# Mutations in an antibody Fv against a Campylobacter RelE/StbE toxin

The target was a RelE/StbE family addiction module toxin from Campylobacter.

Target sequence: MQIKYNKKFEKRTDEIVSFIWKDSPANAVKFYDGLLEAIEKITFMPYKHRKSTAFNNQQIRDLIFKNYVIPFYIDEKSNSIEILSIYGRNLP

Starting Fv, numbered sequentially along each chain: VH: QITLKESGPTLVKPTQTLTLTCTFSGFSDSDGPMPDSWIRQPPGKALEWLASIFLSDVKFYNPSLKSRLTVTKDTSKNQVVLTMTNMDPVDTATYYCARVGRYSLNYWGQGTLVTVSS VL: DIQMTQSPSSLSTSVGDRVTITCRASQDIDDELAWYQQKPGKAPKLLIYDASNLQSGVASRFSGSGSGTDFTFTISSLQPEDVATYFCQQLGDETLTFGQGTKLEIK

Folding the sequences together gives this model.
């Protein structure tokens, strides 16, 4: 199962990582490594993750990582997962 | 795998401006918007970090050199450009570009030697 | 700026010997330190990240330890291919300071 990254996810992750980098490059790298590791695990049983509260679509699920929500789309036709975005856990 | 290659002049005269380009090729699923950095190494001496730039155009400069450095990124060309003004013979060094990979500065270019002399 | 003091500046020893290199940070950087190997004419290669974590594909004879200000890099049994210069780098602040390096040779 292939993982694809939406440009919105890339841009928002860059903003988060650059903010952490200002205080600690090491922590920025640890955050990104941990995020990628969590995303890779999605391909193992992707439907076990809860239905996204931000989208009206059963194929969109939420990965929770630290204080962030990462919505992803399960595309069964192409056997792929698209990582859509990342946002703070308490945002609508 | 991503690869990085530095390009630009190998000889620069004192007071001139150096412009170096780092060109990226290759992509992988783990390649994210991590920063790209410029680092130099004078012959036989320690590595010195110069600048870093993020996809969002957030930039960080070595404080001792920041008045002489500009880093820009052109994502449409997969390029990062370093400009360093008022070159001096003490700036003779191998210049590297590097990208943070999954764990740290894991991807480096081969480097380009820039000699500053009359 | 965080300064890194690395010692020794050079070291000559025999194949099979244990090699120890140290770096000291001018302030507490927790575990935020990397170790690199650089062979002549080549770019640095990451060996150890976060003070003690071995990078993927790096031989298990390489290890790192320490936290705070004092860090140690070890080669448990020196091999001929380990002749290189070794550097530490702090990642505790944005200045990303490197140690001055240790040139390792075989007698």
């Amino acid at each position: 199962m292939q993982i694809k990254y939406n440009k919105k996810f890339e841009k928002r992750t860059d903003e988060i990582v650059s903010f952490i980098w200002k205080d600690s490059p090491a922590n920025a790298v640890k955050f990104y490594d941990g995020l990628l590791e969590a995303i890779e695990k999605i391909t193992f049983m992707p439907y076990k993750h809860r239905k996204s509260t931000a989208f009206n679509n059963q194929q969109i699920r939420d990965l929770i990582f630290k204080n962030y929500v990462i919505p992803f789309y399960i595309d069964e036709k192409s056997n792929s997962i698209e990582i859509l975005s990342i946002y703070g856990r308490n945002l609508p | 795998q991503i690869t990085l290659k530095e390009s630009g002049p190998t000889l620069v005269k004192p007071t001139q401006t150096l412009t170096l380009t780092c060109t990226f090729s290759g992509f992988s699923d783990s390649d994210g918007p991590m920063p790209d950095s410029w680092i130099r190494q004078p012959p036989g001496k320690a590595l010195e970090w110069l600048a870093s730039i993020f996809l969002s155009d957030v930039k960080f400069y070595n404080p001792s050199l920041k008045s002489r450095l500009t880093v820009t990124k052109d994502t449409s060309k997969n390029q990062v450009v370093l400009t360093m003004t008022n070159m001096d013979p003490v700036d003779t060094a191998t210049y590297y570009c590097a990208r943070v990979g999954r764990y740290s500065l894991n991807y480096w270019g081969q480097g380009t030697l820039v000699t500053v002399s009359s | 700026d965080i300064q890194m003091t690395q010692s020794p500046s050079s070291l000559s020893t025999s194949v099979g010997d244990r090699v120890t290199i140290t770096c000291r940070a001018s302030q507490d950087i927790d575990d935020e330190l990397a170790w690199y190997q650089q062979k002549p004419g080549k770019a640095p290669k990451l060996l150890i990240y976060d003070a003690s974590n071995l990078q993927s594909g790096v031989a298990s004879r390489f290890s790192g330890s320490g936290s705070g200000t004092d860090f140690t890099f070890t080669i448990s049994s020196l091999q001929p291919e380990d002749v290189a210069t070794y550097f530490c780098q702090q990642l505790g602040d944005e200045t990303l300071t490197f140690g001055q390096g240790t040139k390792l040779e075989i007698k």

All structures and outcomes were predicted rather than measured, and real binding may differ.

Round 1. VH P33H+R102Y reduced predicted binding relative to the starting design. VH Pro33 had rested against target Thr13, Asp14 and Tyr32; in a shifted pose, histidine met Tyr5 and hydrogen-bonded to Glu10 and Tyr32. VH Arg102 had formed salt bridges with target Asp33 and Glu40, whereas the uncharged tyrosine only grazed Asp33. Either mutation could have caused the decline.

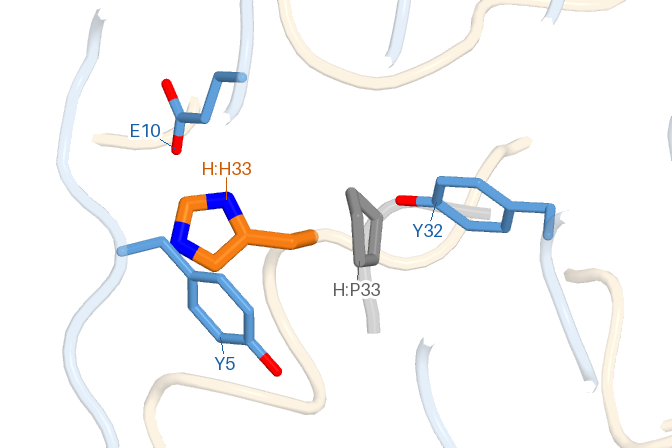
VH P33H near target Tyr5, Glu10 and Tyr32, with the old binder overlaid on the new pose (old side chain gray, new orange, target residues blue). Throughout, dashed lines are the polar contacts of just the one model drawn; a bond that most other predictions lack is treated as absent in the text.

Round 2. VH R102Y + VL E32H left predicted binding about unchanged and was not kept. VH Tyr102 replaced the salt bridges with a backbone hydrogen bond to target Asp33. VL His32 stayed against target Ala26 but lost the glutamate's hydrogen bond to Ser24. The pose shifted again, and its new contacts may have offset the losses.

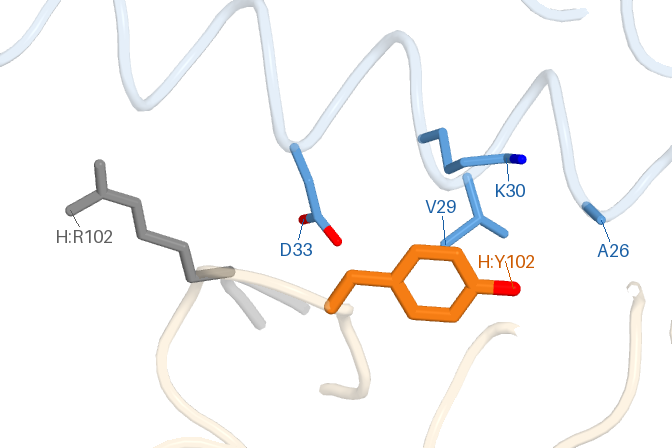
VH R102Y with target Ala26, Val29, Lys30 and Asp33, the old binder overlaid on the new pose.

Round 3. VH M34D + VL D50S was predicted to be very harmful. VH Met34 had lain against target Val17, Val29 and Tyr32, and VL Asp50 against target Lys30. The variant could not be placed reliably. A carboxylate on that hydrophobic patch was a plausible cause, although the VL mutation may have contributed.

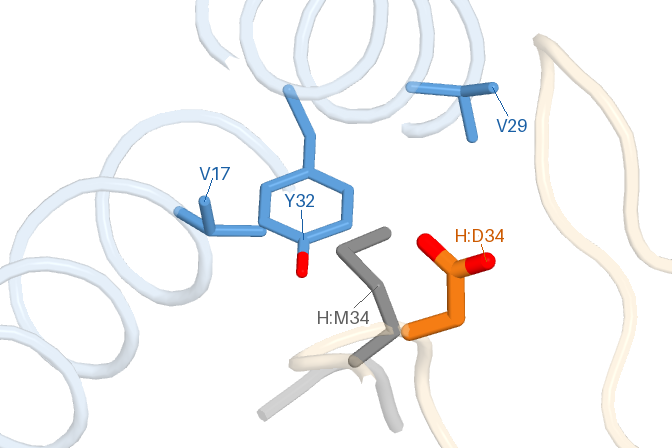
VH M34D superimposed on the earlier pose, beside target Val17, Val29 and Tyr32.

Round 4. With VH F54Y+F60W, predicted affinity was far lower. VH Phe54 had covered target Asp14, Val17, Ser18 and Trp21, while VH Phe60 had met Trp21 and Lys22. No dependable pose emerged. Both replacements were aromatic but larger, suggesting that there was little spare room along this helix.

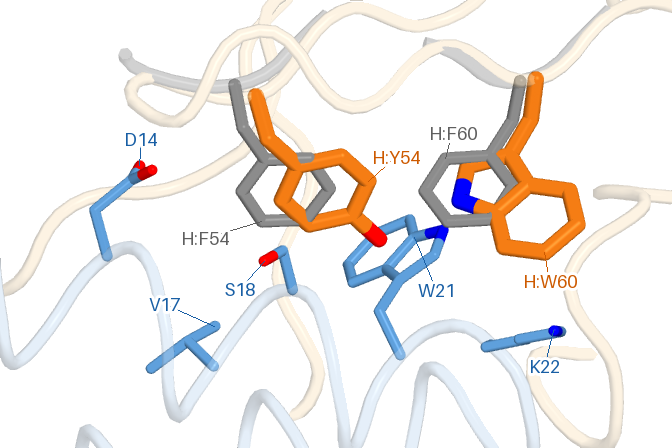
VH F54Y+F60W superimposed on the earlier pose, beside target Asp14, Val17, Ser18, Trp21 and Lys22.

Round 5. VH F60L + VL L91I was inferior by the score. The smaller VH Leu60 still reached target Trp21 but no longer Lys22. VL Ile91 preserved both the packing and the main-chain hydrogen bond with target Ala26, although VL Glu32 lost its bond to Ser24. Reduced coverage of the helix was one possible explanation.

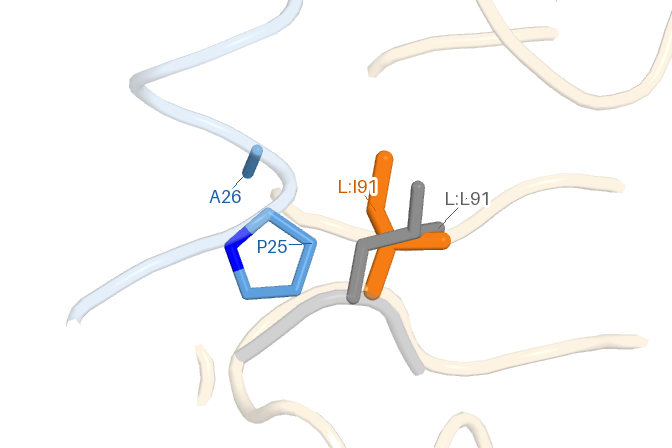
VL L91I with target Pro25 and Ala26.

Round 6. VH D29R + VL G92A improved predicted binding and became the working design. VH Asp29 had simply leaned on target Tyr5. Arginine kept that contact and added a salt bridge to Glu10 and a backbone hydrogen bond to Tyr32. VL Ala92, like the glycine, only brushed target Asp23, Ser24 and Pro25. Charge reversal beside an acidic residue was the likelier source of the gain, but it was not tested alone.

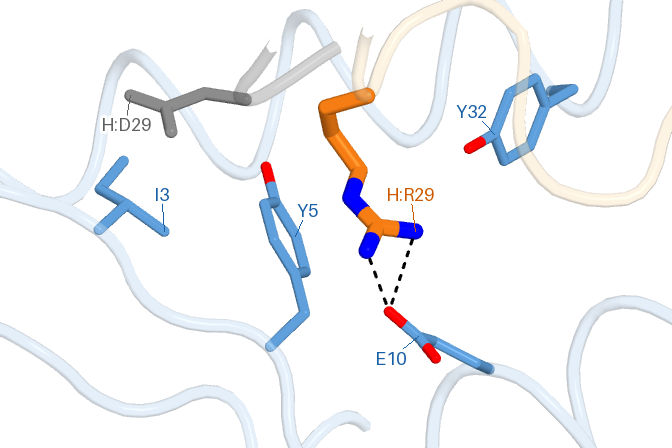
VH D29R with target Ile3, Tyr5, Glu10 and Tyr32.

Round 7. VH D31I+S56E was predicted to be harmless, with no clear gain, and was set aside. VH residue 31 had no stable target contact in either form. VH Glu56 kept the backbone hydrogen bond to target Asp14 and packed against Lys11 and Asp14, but lost the serine's second hydrogen bond. Its charge also lay near target Asp14 and Glu15, where repulsion may have cancelled any benefit.

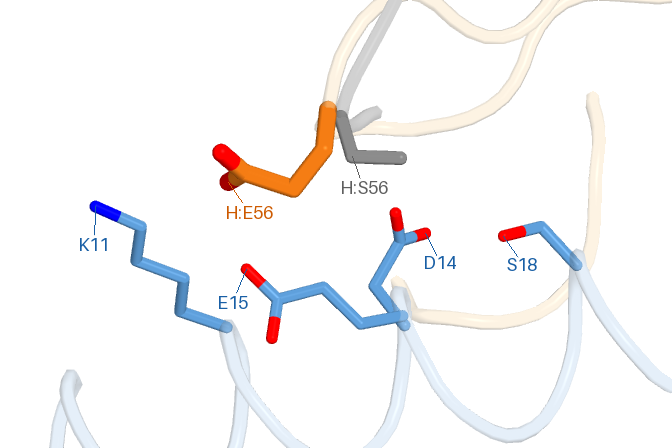
VH S56E with target Lys11, Asp14, Glu15 and Ser18.

Round 8. After VH S30Y+M34I, predicted affinity was about the same, and the working design stood. VH Ser30 had scarcely reached target Tyr32 and Leu36, whereas tyrosine lay against Tyr5, Phe9, Glu10 and Tyr32. VH Ile34 retained target Tyr32 but gave up Val17 and Val29. Packing gained at one position may have balanced packing lost at the other.

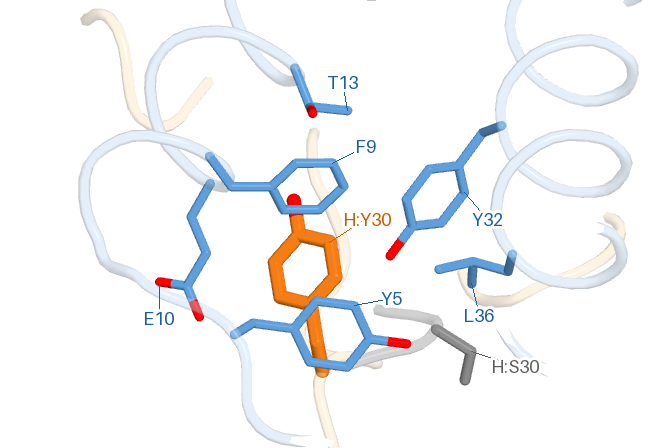
VH S30Y with target Tyr5, Phe9, Glu10 and Tyr32, the old binder overlaid on the new pose.

Round 9. VH D31I+S56E+Y103H was superior by the score, and all three mutations were carried forward. VH Tyr103 had only skimmed target Val29 and Asp33, but histidine hydrogen-bonded to Asp33, and neighboring VH Arg102 gained contact with Leu36. VH Ile31 again made no stable contact, and VH Glu56 again met target Lys11 and Asp14. Because those two mutations had been neutral together in round 7, the comparison pointed to Y103H, whose smaller polar ring perhaps suited the carboxylate better.

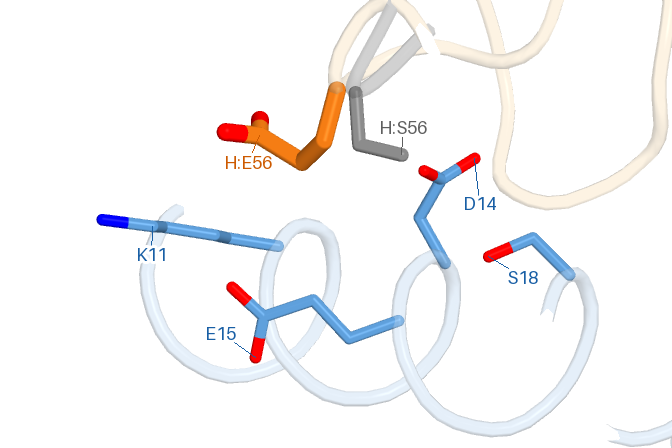
VH S56E beside target Lys11, Asp14, Glu15 and Ser18.

Round 10. VH L55H+F60I made the Fv less likely to bind, by the model. VH His55 still touched target Asp14 but lost the leucine's backbone hydrogen bond to it and its contact with Glu10. VH Ile60 hardly reached target Trp21 and Lys22, and VH Phe54 lost its packing against Asp14 and Val17. As in round 5, a looser fit along the helix was a likely reason.

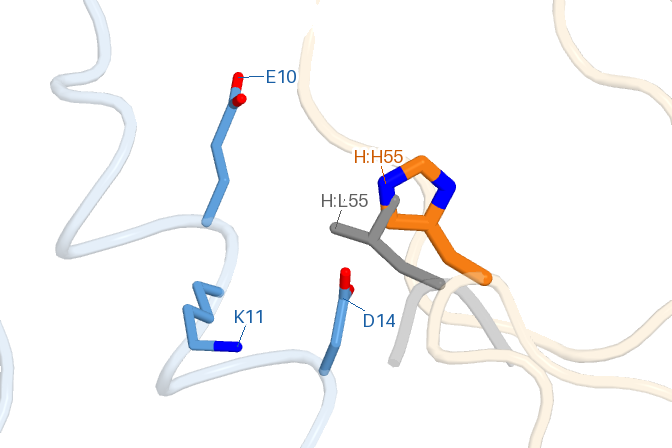
VH L55H with target Glu10, Lys11 and Asp14.

Round 11. VH F54Q+E56Q + VL L91Y sharply reduced predicted binding. The replaced VH residues had contacted the target helix from Lys11 to Trp21, and VL Leu91 had held target Ala26. The new pose was too uncertain to interpret. Loss of the VH Phe54 ring and crowding by the VL tyrosine were both possible causes.

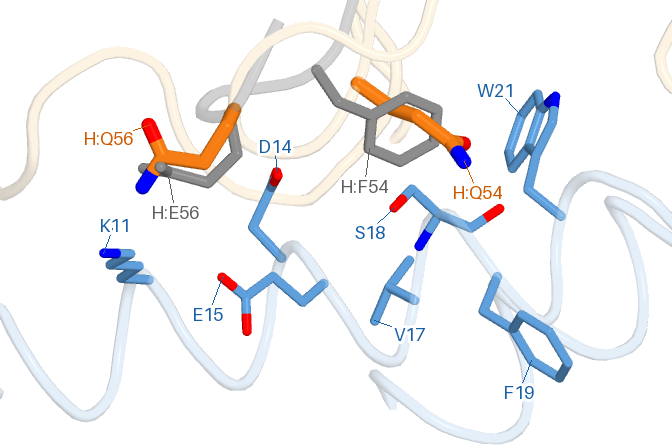
VH F54Q+E56Q superimposed on the earlier pose, near target Lys11, Asp14, Val17, Ser18 and Trp21.

Round 12. For VH M34E+E56H+R102K, predicted affinity was lower. VH Glu34 lost the methionine's packing against target Val17, Trp21, Val29 and Tyr32, again suggesting that an acid did not suit this patch. VH Lys102, though still positive, only grazed target Asp33 and formed neither of the arginine's salt bridges. VH His56 added a hydrogen bond to target Asp14 and traded contact with Lys11 for Glu15, which apparently did not compensate.

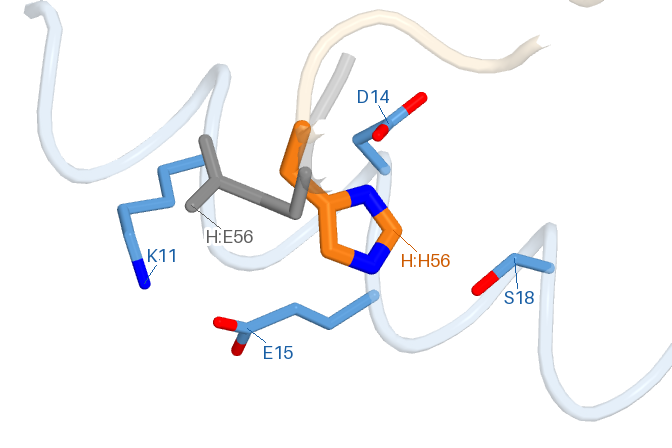
VH E56H with target Lys11, Asp14, Glu15 and Ser18.

Round 13. VH F54N+R102P was far inferior by the score. The model found no trustworthy placement for it. Asparagine removed the ring that had covered target Val17 and Trp21. Proline removed the side chain that had paired with target Asp33 and Glu40 and lain along Tyr32 and Leu36, and it may also have distorted CDR-H3. The two effects could not be separated.

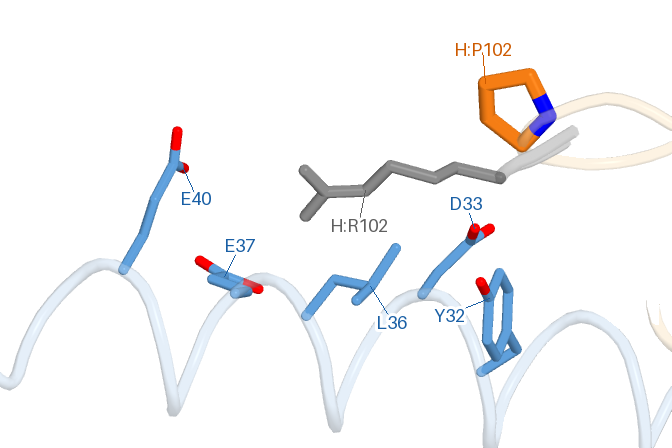
VH R102P superimposed on the earlier pose, near target Tyr32, Asp33, Leu36, Glu37 and Glu40.

Round 14. VH V100F + VL E32A was predicted to be helpful and entered the working design. VH Phe100 lay against target Trp21, as the valine had. VL Ala32 lost the hydrogen bond to target Ser24 and most of the contact with Ala26, while VL Leu96 no longer met Trp21. These contacts did not explain the gain, though aromatic packing against tryptophan or removal of an interface charge might have contributed.

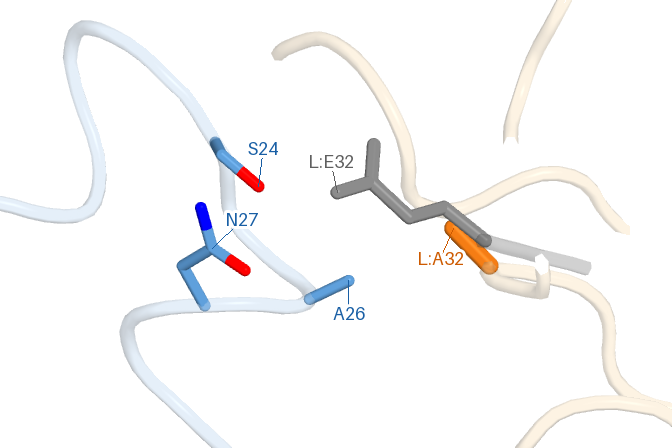
VL E32A with target Ser24, Ala26 and Asn27.

Round 15. VH R29K+P35L+R102E left the Fv much less likely to bind, by the model. VH Lys29 lost the salt bridge to target Glu10. VH Glu102 lost those to Asp33 and Glu40, and was probably repelled by that acidic surface. VH Leu35 kept the proline's contact with target Trp21, but adjacent VH Pro33 and Met34 lost part of their packing.

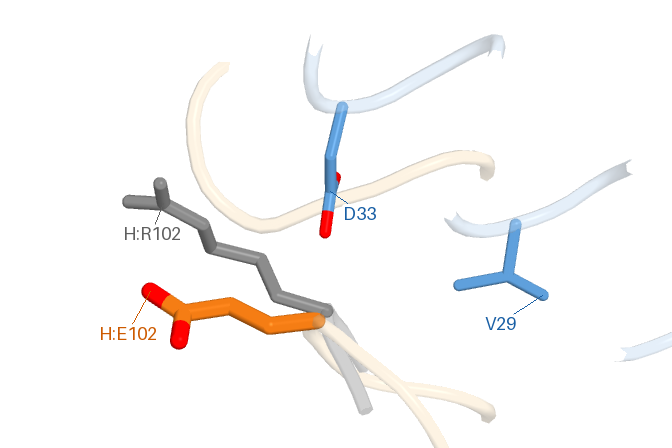
VH R102E with target Val29 and Asp33, the old binder overlaid on the new pose.

The best design was that of round 14, which carried VH D29R+D31I+S56E+V100F+Y103H and VL E32A+G92A. It was far superior to the start by the score, and its interface was predicted with confidence.

Final sequence: VH: QITLKESGPTLVKPTQTLTLTCTFSGFSRSIGPMPDSWIRQPPGKALEWLASIFLEDVKFYNPSLKSRLTVTKDTSKNQVVLTMTNMDPVDTATYYCARFGRHSLNYWGQGTLVTVSS VL: DIQMTQSPSSLSTSVGDRVTITCRASQDIDDALAWYQQKPGKAPKLLIYDASNLQSGVASRFSGSGSGTDFTFTISSLQPEDVATYFCQQLADETLTFGQGTKLEIK

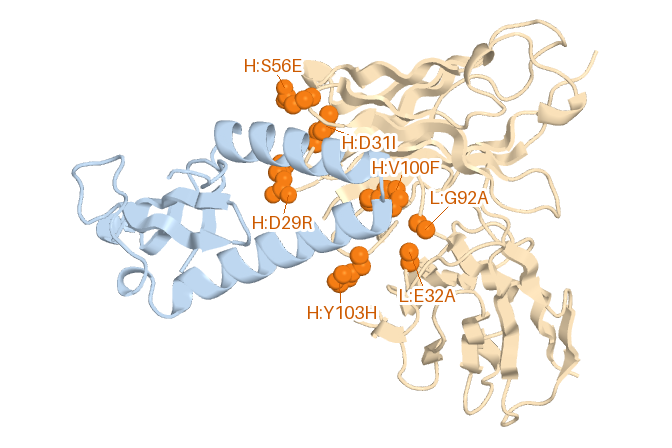
The whole final complex, with the target pale blue, the Fv pale orange and side chains that differ from the start as orange spheres.

Overall, the predictions favored hydrophobic cover for target Val17, Trp21, Val29 and Tyr32, supplied by VH Pro33, Met34 and Pro35 and by phenylalanines at VH 54, 60 and 100. Around this core they favored arginine at VH 29, facing target Glu10, and at VH 102, facing Asp33 and Glu40. Backbone hydrogen bonds tied VH Leu55 and Glu56 to target Asp14 and VL Leu91 to Ala26, while VL Asp31 paired with Lys30. Histidine was preferred to tyrosine at VH 103, although its hydrogen bond was not evident in the final complex.

The predictions disfavored designs with an acid at VH 34, any tested replacement of VH Phe54 or Phe60, lysine in place of either arginine, or proline or glutamate at VH 102. Isoleucine at VH 34 and tyrosine at VH 102 were each tolerated in one pairing. Because the mutations came in combinations, these preferences at single positions remained inferences.